Computed substitutions in an 86-residue minibinder against an archaeal DUF7718 domain

The target is a DUF7718 domain-containing protein from a Euryarchaeota archaeon; the sequence shown may be only one domain of it.

Target sequence: MEEAERQTVWLRKTERVDSLRIIRDGRVRFYSYTYRVKDRGRWKPVVRWDNYDSQPHVDKYDENGGLIEQRPAMAKELKEVVHLATIFRRNLMAMDLAEL

The binder is a minibinder of 86 residues, and the starting design is the first current lead.

Starting design: MNPAVFEFIDLVTALAEKNLDDDEVDFTVKTRVIQESDPDDPNEENSRYRIIITIEGRAGKLKFVYDNVTYAELQELISRLERKLQ

The two are predicted to dock like this:
Amino acid sequence: MEEAERQTVWLRKTERVDSLRIIRDGRVRFYSYTYRVKDRGRWKPVVRWDNYDSQPHVDKYDENGGLIEQRPAMAKELKEVVHLATIFRRNLMAMDLAEL
Amino acid sequence: MNPAVFEFIDLVTALAEKNLDDDEVDFTVKTRVIQESDPDDPNEENSRYRIIITIEGRAGKLKFVYDNVTYAELQELISRLERKLQ
């Protein structure tokens, strides 16, 4: 039995966190949590936490959606990512802290 | 997992965004699709799906459950969602 679980939390109309989890045999095999901002009618990724290839990491994106950095990071849960996204809005160097 | 599942999930998310009030905060849509397949049967058209959609926001929490969905029914749901997004 395999399950796909998508969860989207709109922090507001222009900011959201997208969660995708693939679950097999009761285990989360893959997760992806992406903080996105809406700019000029398009949803752009800002930062993503996932465990692609079974290694937790964080990906950072430029203003054109291009991947500019990928490095190992601590595993995250959706609630942590939502909390970190609210910090990003305050411009408190949240990007560097979210990458821990 | 059948790619149609991810298309369905994306369309539900798009419909939720289209109907999102400008002042809503922490609005949540969760879509779970459970694919029930015989591991010895490579034909995904024989799979069955259970779909659970939970919506939570200012007005409260709503839950929708669709059991024993066939592949053809999943494709019909996709078509209906596409029309609603027109």

All structures and outcomes described here are computed, not measured, so whether any of these designs really binds is unknown.

The target site is mostly strand. It runs from M1 to K13 and takes in R16, L20, I22, K38 and W43 from neighboring strands. It mixes acids (E2, E3, E5), bases (R6, K13, R16, K38) and two large aromatic residues (W10, W43). The binder meets it with its first helix and its first strand. In the starting model, binder strand residues D26, F27, V29, T31, V33 and Q35 form backbone-to-backbone hydrogen bonds with target residues from W10 down to E2, so the two strands pair edge to edge. From the binder's helix, F6 reaches target L20 and I22, I9 touches target R6, T13 and A16 lie near target W10, and E17 sits among target W10, R16, K38 and W43.

Round 1 combines L20I and D26K, and the pair is level with the current lead in silico, so the lead stays. L20, in the loop after the binder's helix, touches target W10 and K13 and makes a backbone hydrogen bond to K13; I20 keeps only the W10 contact. At the start of the strand, K26 retains the backbone pairing with target W10 and adds contact with V9. The modest loss and modest gain may offset each other, though the pair cannot show this.

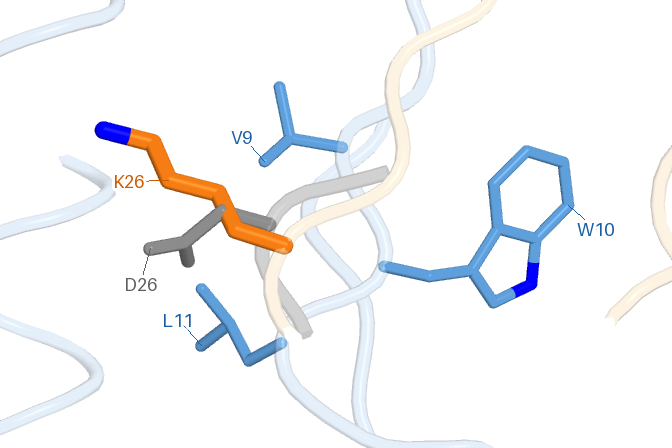
Close-up of binder D26K, with the old side chain gray, the new one orange and target residues V9, W10 and L11 blue. Dashes in these pictures mark polar contacts in a single prediction; the text goes by what most predictions agree on, which may be fewer bonds.

Round 2 combines E17A and D22I. The double variant is a poorer predicted binder than the current lead, which is kept. In the lead, helix residue E17 lies against target W10 and W43, forms salt bridges with R16 and K38, and hydrogen-bonds to W43, while loop residue D22 forms a salt bridge with target K13. The model does not place either replacement with confidence. Both substitutions remove a negative charge facing basic target residues, which probably costs predicted affinity, but their shares cannot be separated here.

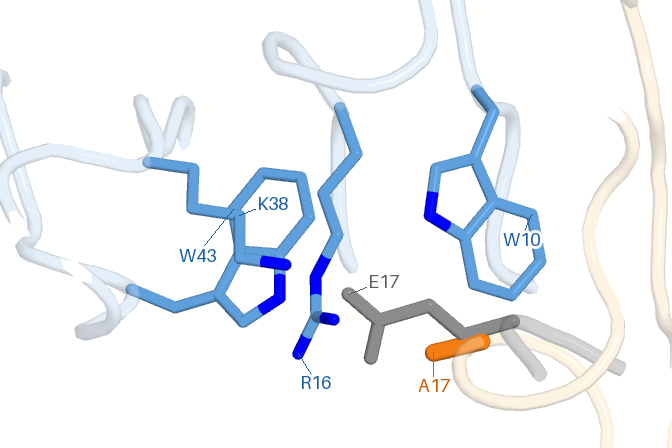
Close-up of binder E17A, with target residues W10, R16, K38 and W43.

Round 3 brings D22Y together with V33R, and this variant underperforms the current lead in silico by a wide margin. The lead is unchanged. D22 supplies the salt bridge to target K13, and V33, in the middle of the binder's strand, pairs through its backbone with target A4. Neither new side chain has a reliable modelled position. Y22 cannot supply the lost charge, and this may contribute, but the contacts do not show which substitution does the damage.

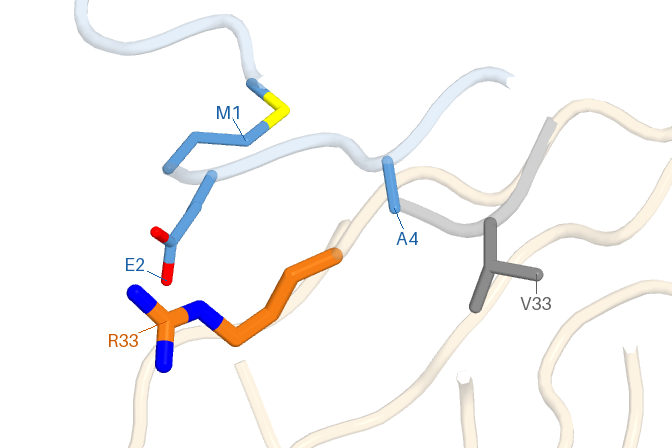
Binder V33R laid onto the earlier design's pose, with target residues M1, E2 and A4.

Round 4 makes T28H and T31Y together, two changes in the binder's strand. By the score the result is far inferior to the current lead, which remains in place. T28 touches target Q7 and V9, and T31 pairs by its backbone with target R6. With both replaced by larger rings, the model no longer settles on a trustworthy arrangement for either. The added bulk is a likely reason, although the round cannot say which ring matters more.

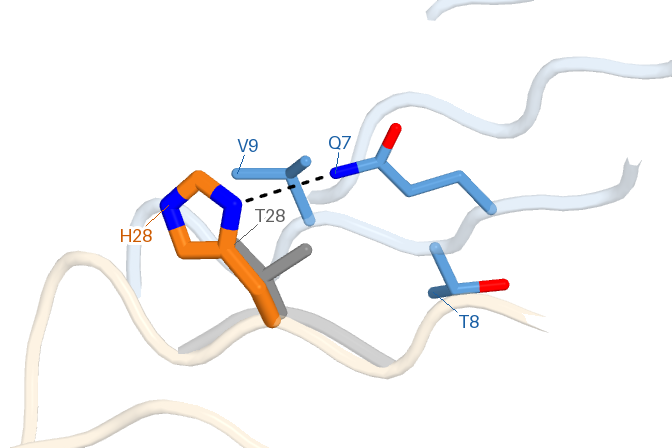
Close-up of binder T28H, with target residues Q7, T8 and V9.

Round 5 returns to the helix with the single substitution E17Q. It is a poorer predicted binder than the current lead, and the lead holds. Q17 still lies against target W10 and W43 and hydrogen-bonds to W10 and R16, but both salt bridges, to R16 and K38, are gone. Binder T13 also loses its contact with target T8. Glutamine is close to glutamate in size but has no charge, so the missing charge is the probable cost.

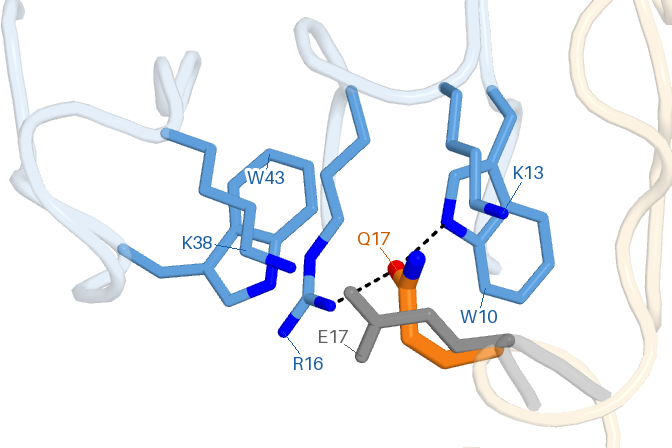
Close-up of binder E17Q, with target residues W10, K13, R16, K38 and W43.

Round 6 tests E17A by itself. It too is inferior to the current lead by the score, so the lead does not change. Alanine has neither the charge to pair with target R16 and K38 nor the length to cover W10 and W43, and its placement in the model is uncertain. Losing both features at once is the likely explanation. E17A therefore suffices for a loss without D22I, though the effect of D22I itself remains unknown.

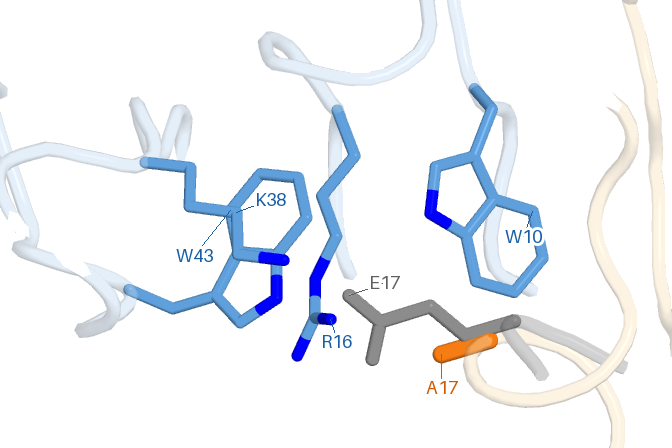
Close-up of binder E17A as a single substitution, with target residues W10, R16, K38 and W43.

Round 7 substitutes F27I in the binder's strand, and the current lead outperforms it in silico. The lead is retained. Both residues make the backbone pairing with target W10, but F27 also lays its side chain against that tryptophan, and I27 does not. Isoleucine is greasy yet lacks an aromatic ring, so the lost ring contact with W10 plausibly accounts for the poorer prediction.

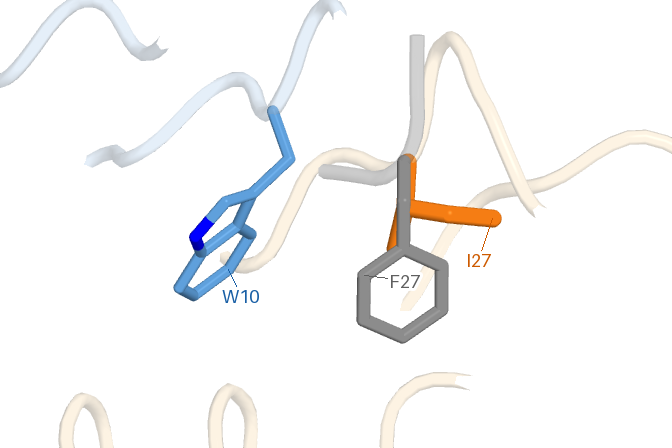
Close-up of binder F27I, with target residue W10.

Round 8 places a leucine at the helix position, E17L. This variant outperforms the current lead in silico and becomes the new lead. The salt bridges to target R16 and K38 and the contacts with W43 disappear, leaving L17 against W10. Nearby, binder I9 gains contact with target A4 and T13 gains a hydrogen bond to R6, while F6 loses L20, T13 loses T8 and the backbone bond from binder L20 to K13 is lost. Leucine's greasy bulk may suit W10 better than the short alanine or the uncharged, polar glutamine, but the contact list alone does not predict a gain.

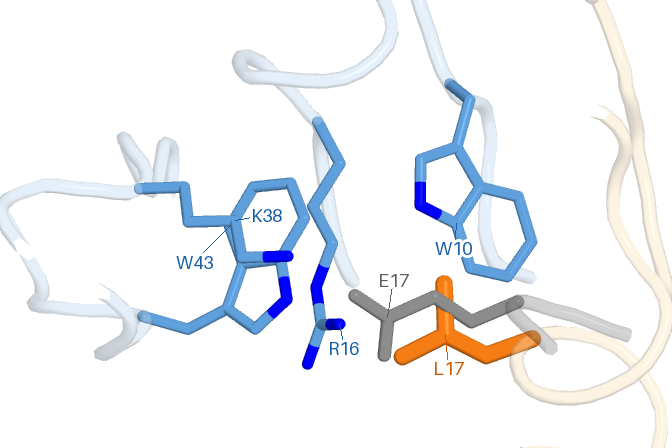
Close-up of binder E17L, with target residues W10, R16, K38 and W43.

Round 9 makes F27Y on the L17 background. It is a much poorer predicted binder than the current lead, which stays. F27 pairs with target W10 through its backbone and covers it with its ring. Tyrosine keeps an aromatic ring but adds a polar hydroxyl, and the model cannot place it dependably. That extra polar group may be poorly accommodated beside W10, although no specific clash is shown.

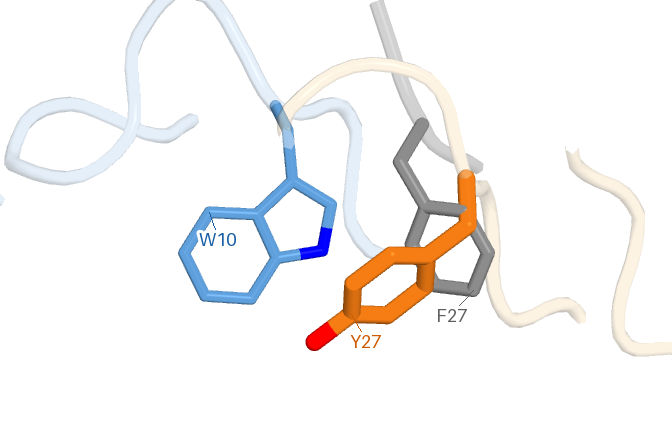
Close-up of binder F27Y, with target residue W10.

Round 10 substitutes I9Q on the target-facing side of the helix. By the score the variant is superior to the current lead and replaces it. I9 touches target A4 and R6. Q9 keeps both contacts, and its side chain adds a hydrogen bond to the backbone of A4. A polar side chain able to form that bond probably serves this spot better than a purely greasy one.

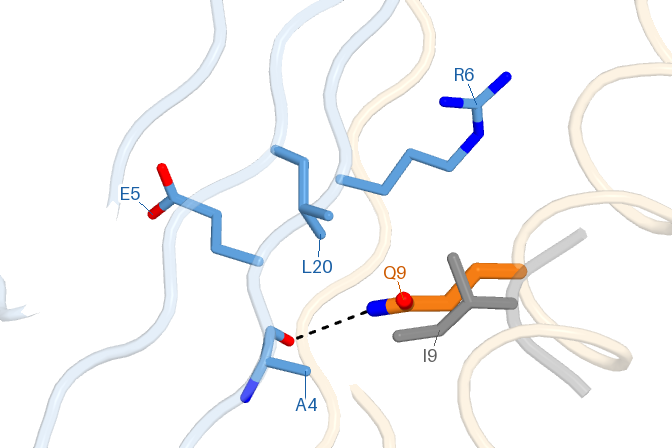
Close-up of binder I9Q, with target residues A4, E5, R6 and L20.

Round 11 combines L17E, which restores the original glutamate, with T28S in the strand. The pair is a better predicted binder than the current lead and is carried forward. E17 regains its salt bridges to target R16 and K38, its contacts with W10 and W43, and its hydrogen bond to W43. S28 exchanges T28's contact with target Q7 for a hydrogen bond to it. Binder L20 gains contact with K13, while K30 loses its salt bridge with E5. The renewed charge pairing is a plausible contributor, but neither substitution can be credited alone.

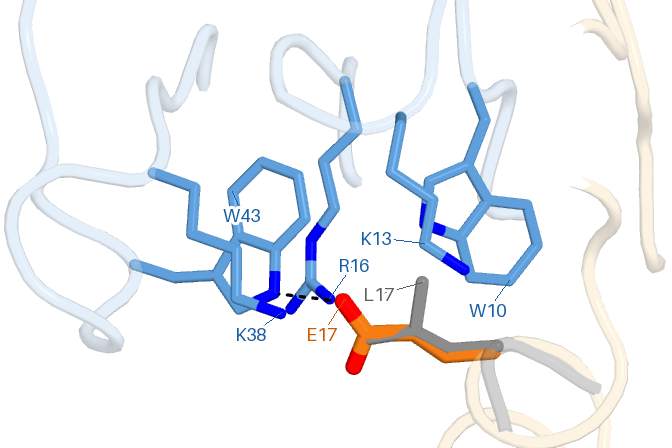
Close-up of binder L17E, with target residues W10, K13, R16, K38 and W43.

Round 12 puts a tryptophan in the strand, T31W. It falls far behind the current lead in silico, and the lead stands. W31 keeps the backbone pairing with target R6 and adds side-chain contact with it. Elsewhere, Q9 loses its hydrogen bond to the A4 backbone, and T13 loses both its hydrogen bond to R6 and its contact there. The large ring probably crowds the region around R6, disturbing helix contacts worth more than the one it gains.

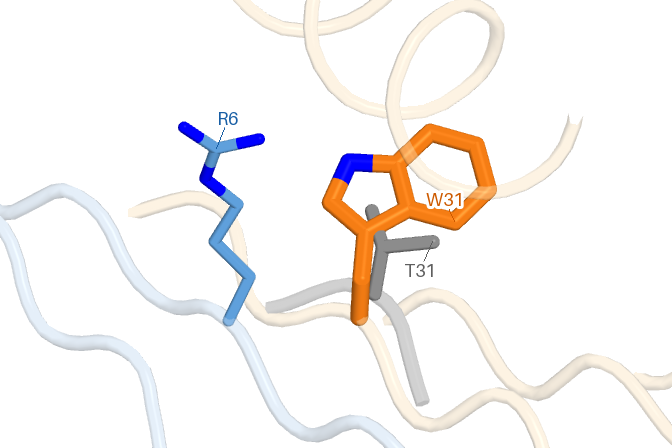
Close-up of binder T31W, with target residue R6.

Round 13 tries T13D in the helix, and the score separates it little, if at all, from the current lead, which is kept. T13 hydrogen-bonds to target R6 and touches R6, T8 and W10. D13 forms a salt bridge with R6, hydrogen-bonds to T8 and still touches W10. One set of polar contacts replaces another, which may be why the prediction hardly moves.

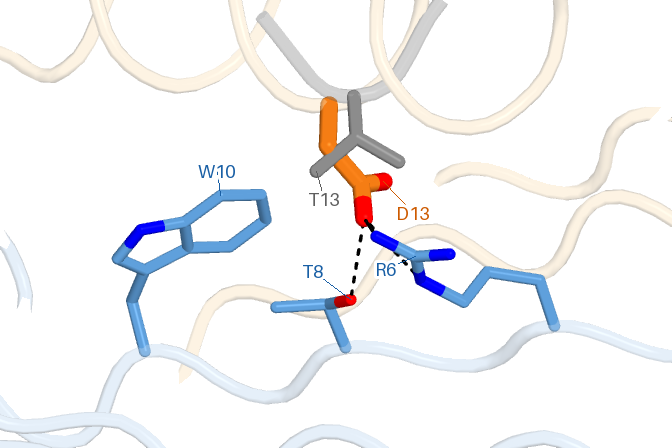
Close-up of binder T13D, with target residues R6, T8 and W10.

Round 14 joins K30T and Q35R, both in the strand. The double variant is neither better nor worse than the current lead as a predicted binder, and the lead remains. T30 touches target E5 and Q7 as K30 does, and R35 keeps the backbone pairing with E2. Around them, S28 trades its hydrogen bond to Q7 for contact with V9, R32 gains contact with E3, and E36 loses M1. With the main contacts preserved, a flat result is unsurprising.

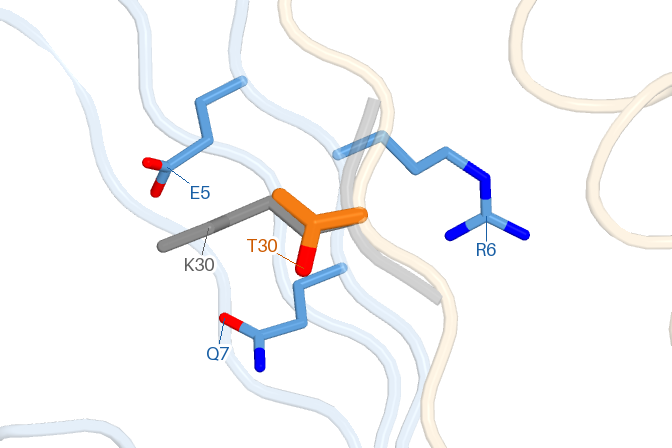
Close-up of binder K30T, with target residues E5, R6 and Q7.

Round 15 combines D10Y in the helix with V25E at the start of the strand. It is far inferior to the current lead by the score, so nothing is carried forward. D10 forms a salt bridge with target R6, whereas Y10 only grazes that residue. V25 sits at the margin near W10 and L11, and E25 is equally marginal, with R12 now also close by. Binder M1 loses its backbone bond to E2, and T13 loses contact with R6. The missing charge opposite R6 is a reasonable suspect, but V25E is not excluded.

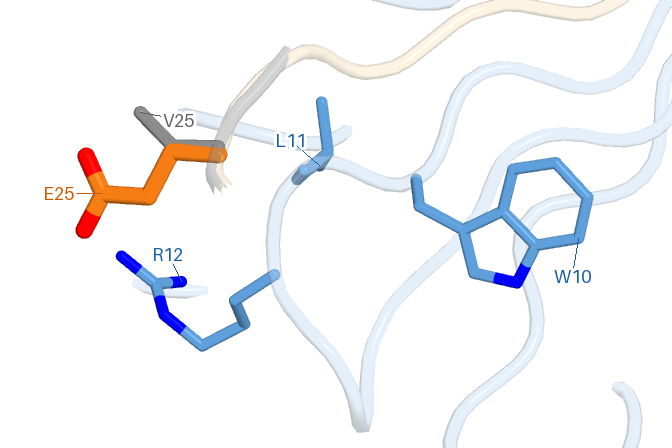
Close-up of binder V25E, with target residues W10, L11 and R12.

Round 16 replaces the first residue, M1Q. The variant is a much poorer predicted binder, and the current lead is kept. The binder's M1 makes a backbone hydrogen bond to target E2 and lies against E2, E3 and A4; Q1 touches only A4. More distant contacts go too, including L20's backbone bond to K13 and S28's hydrogen bond to Q7. The polar side chain probably settles less well than greasy methionine at this end of the site.

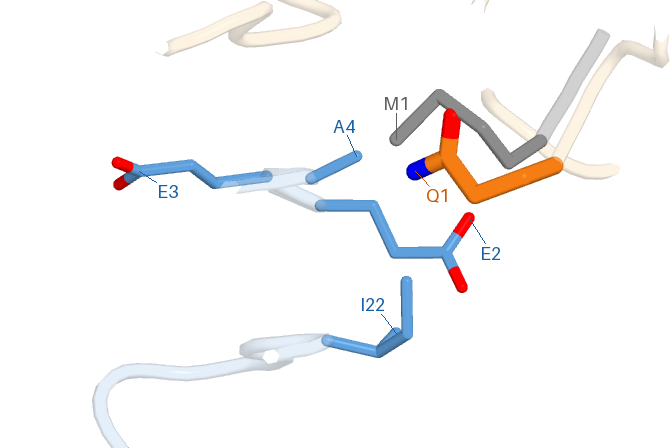
Close-up of binder M1Q, with target residues E2, E3, A4 and I22.

Round 17 enlarges a small helix residue, A16L. The current lead outperforms it by a large margin in silico and is retained. A16 lies snugly against target W10, but L16, despite being larger and greasier, has only marginal contact with it. Binder L20 also loses K13, and S28 gives up its hydrogen bond to Q7 for contact with V9. The helix probably has too little room here for the extra bulk.

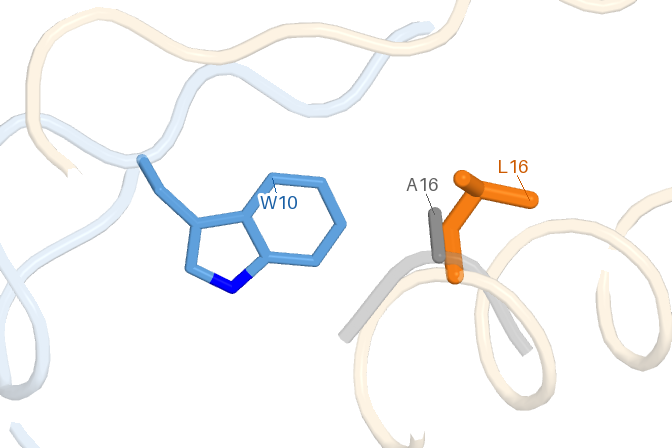
Close-up of binder A16L, with target residue W10.

Round 18 makes D10A alone. It proves far inferior to the current lead by the score, and the lead is unchanged. The salt bridge between D10 and target R6 is lost, leaving A10 at the edge of contact. T13 also loses R6, and L20 loses K13. Removing the negative charge opposite R6 is the likely cause, and here no second substitution clouds the comparison.

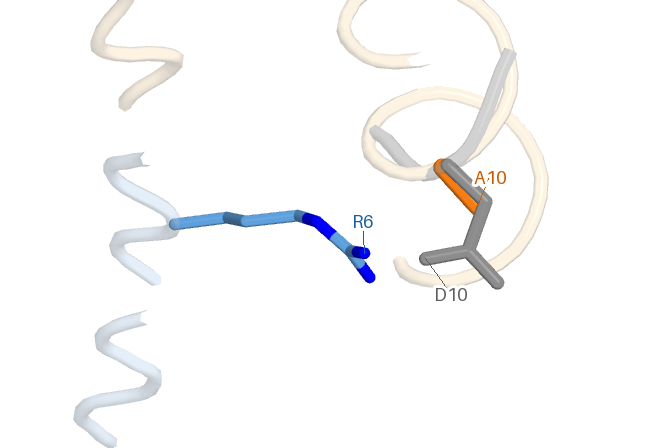
Close-up of binder D10A, with target residue R6.

The overall best is the lead from round 11. It differs from the starting design by I9Q and T28S, since position 17 is glutamate again, and it is a far better predicted binder than that start.

Best design: MNPAVFEFQDLVTALAEKNLDDDEVDFSVKTRVIQESDPDDPNEENSRYRIIITIEGRAGKLKFVYDNVTYAELQELISRLERKLQ

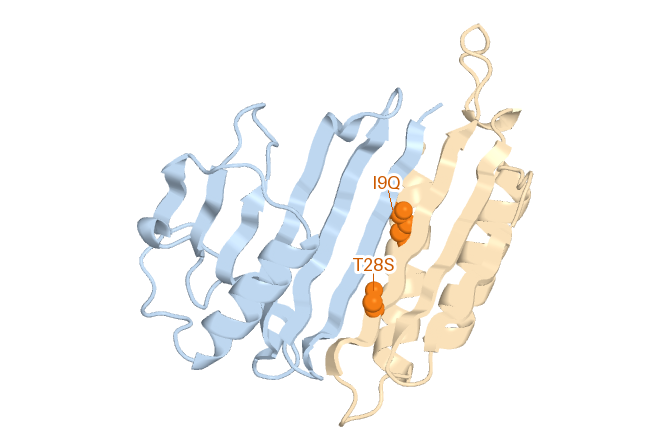
The whole final complex, with the target pale blue, the binder pale orange and the side chains that differ from the start as orange spheres.

Taken together, the predictions favor a binder that pairs its strand with target residues 2 to 10 and lays a helix alongside. Around target W10, they favor phenylalanine at position 27, over both isoleucine and tyrosine, and a small alanine at position 16 rather than leucine. Position 17 favors a side chain that either pairs with target R16 and K38, as glutamate does, or covers W10 with greasy bulk, as leucine does; alanine and glutamine fare worse. Glutamate is in the best design, but its return coincides with T28S, so its advantage over leucine is not isolated.

Near target R6, the predictions favor an acid at position 10 and a small polar or acidic residue at position 13. At position 9, glutamine, which can bond to the A4 backbone, is preferred to isoleucine. Methionine is favored over glutamine at position 1. In the strand, position 31 should stay small: tryptophan alone is strongly disfavored, and tyrosine fails alongside T28H. Serine at position 28 is compatible with the best result, though its own contribution is unproven.

Some positions remain open. The tested changes at positions 20 and 26, and at 30 and 35, are tolerated as pairs. Those at 22, 25 and 33 appear only in poorer combinations, so keeping the original residues there is the cautious choice, not a demonstrated need. Overall, the predictions advise against losing charges that face the target's bases, and against adding bulk where the helix or strand lies close.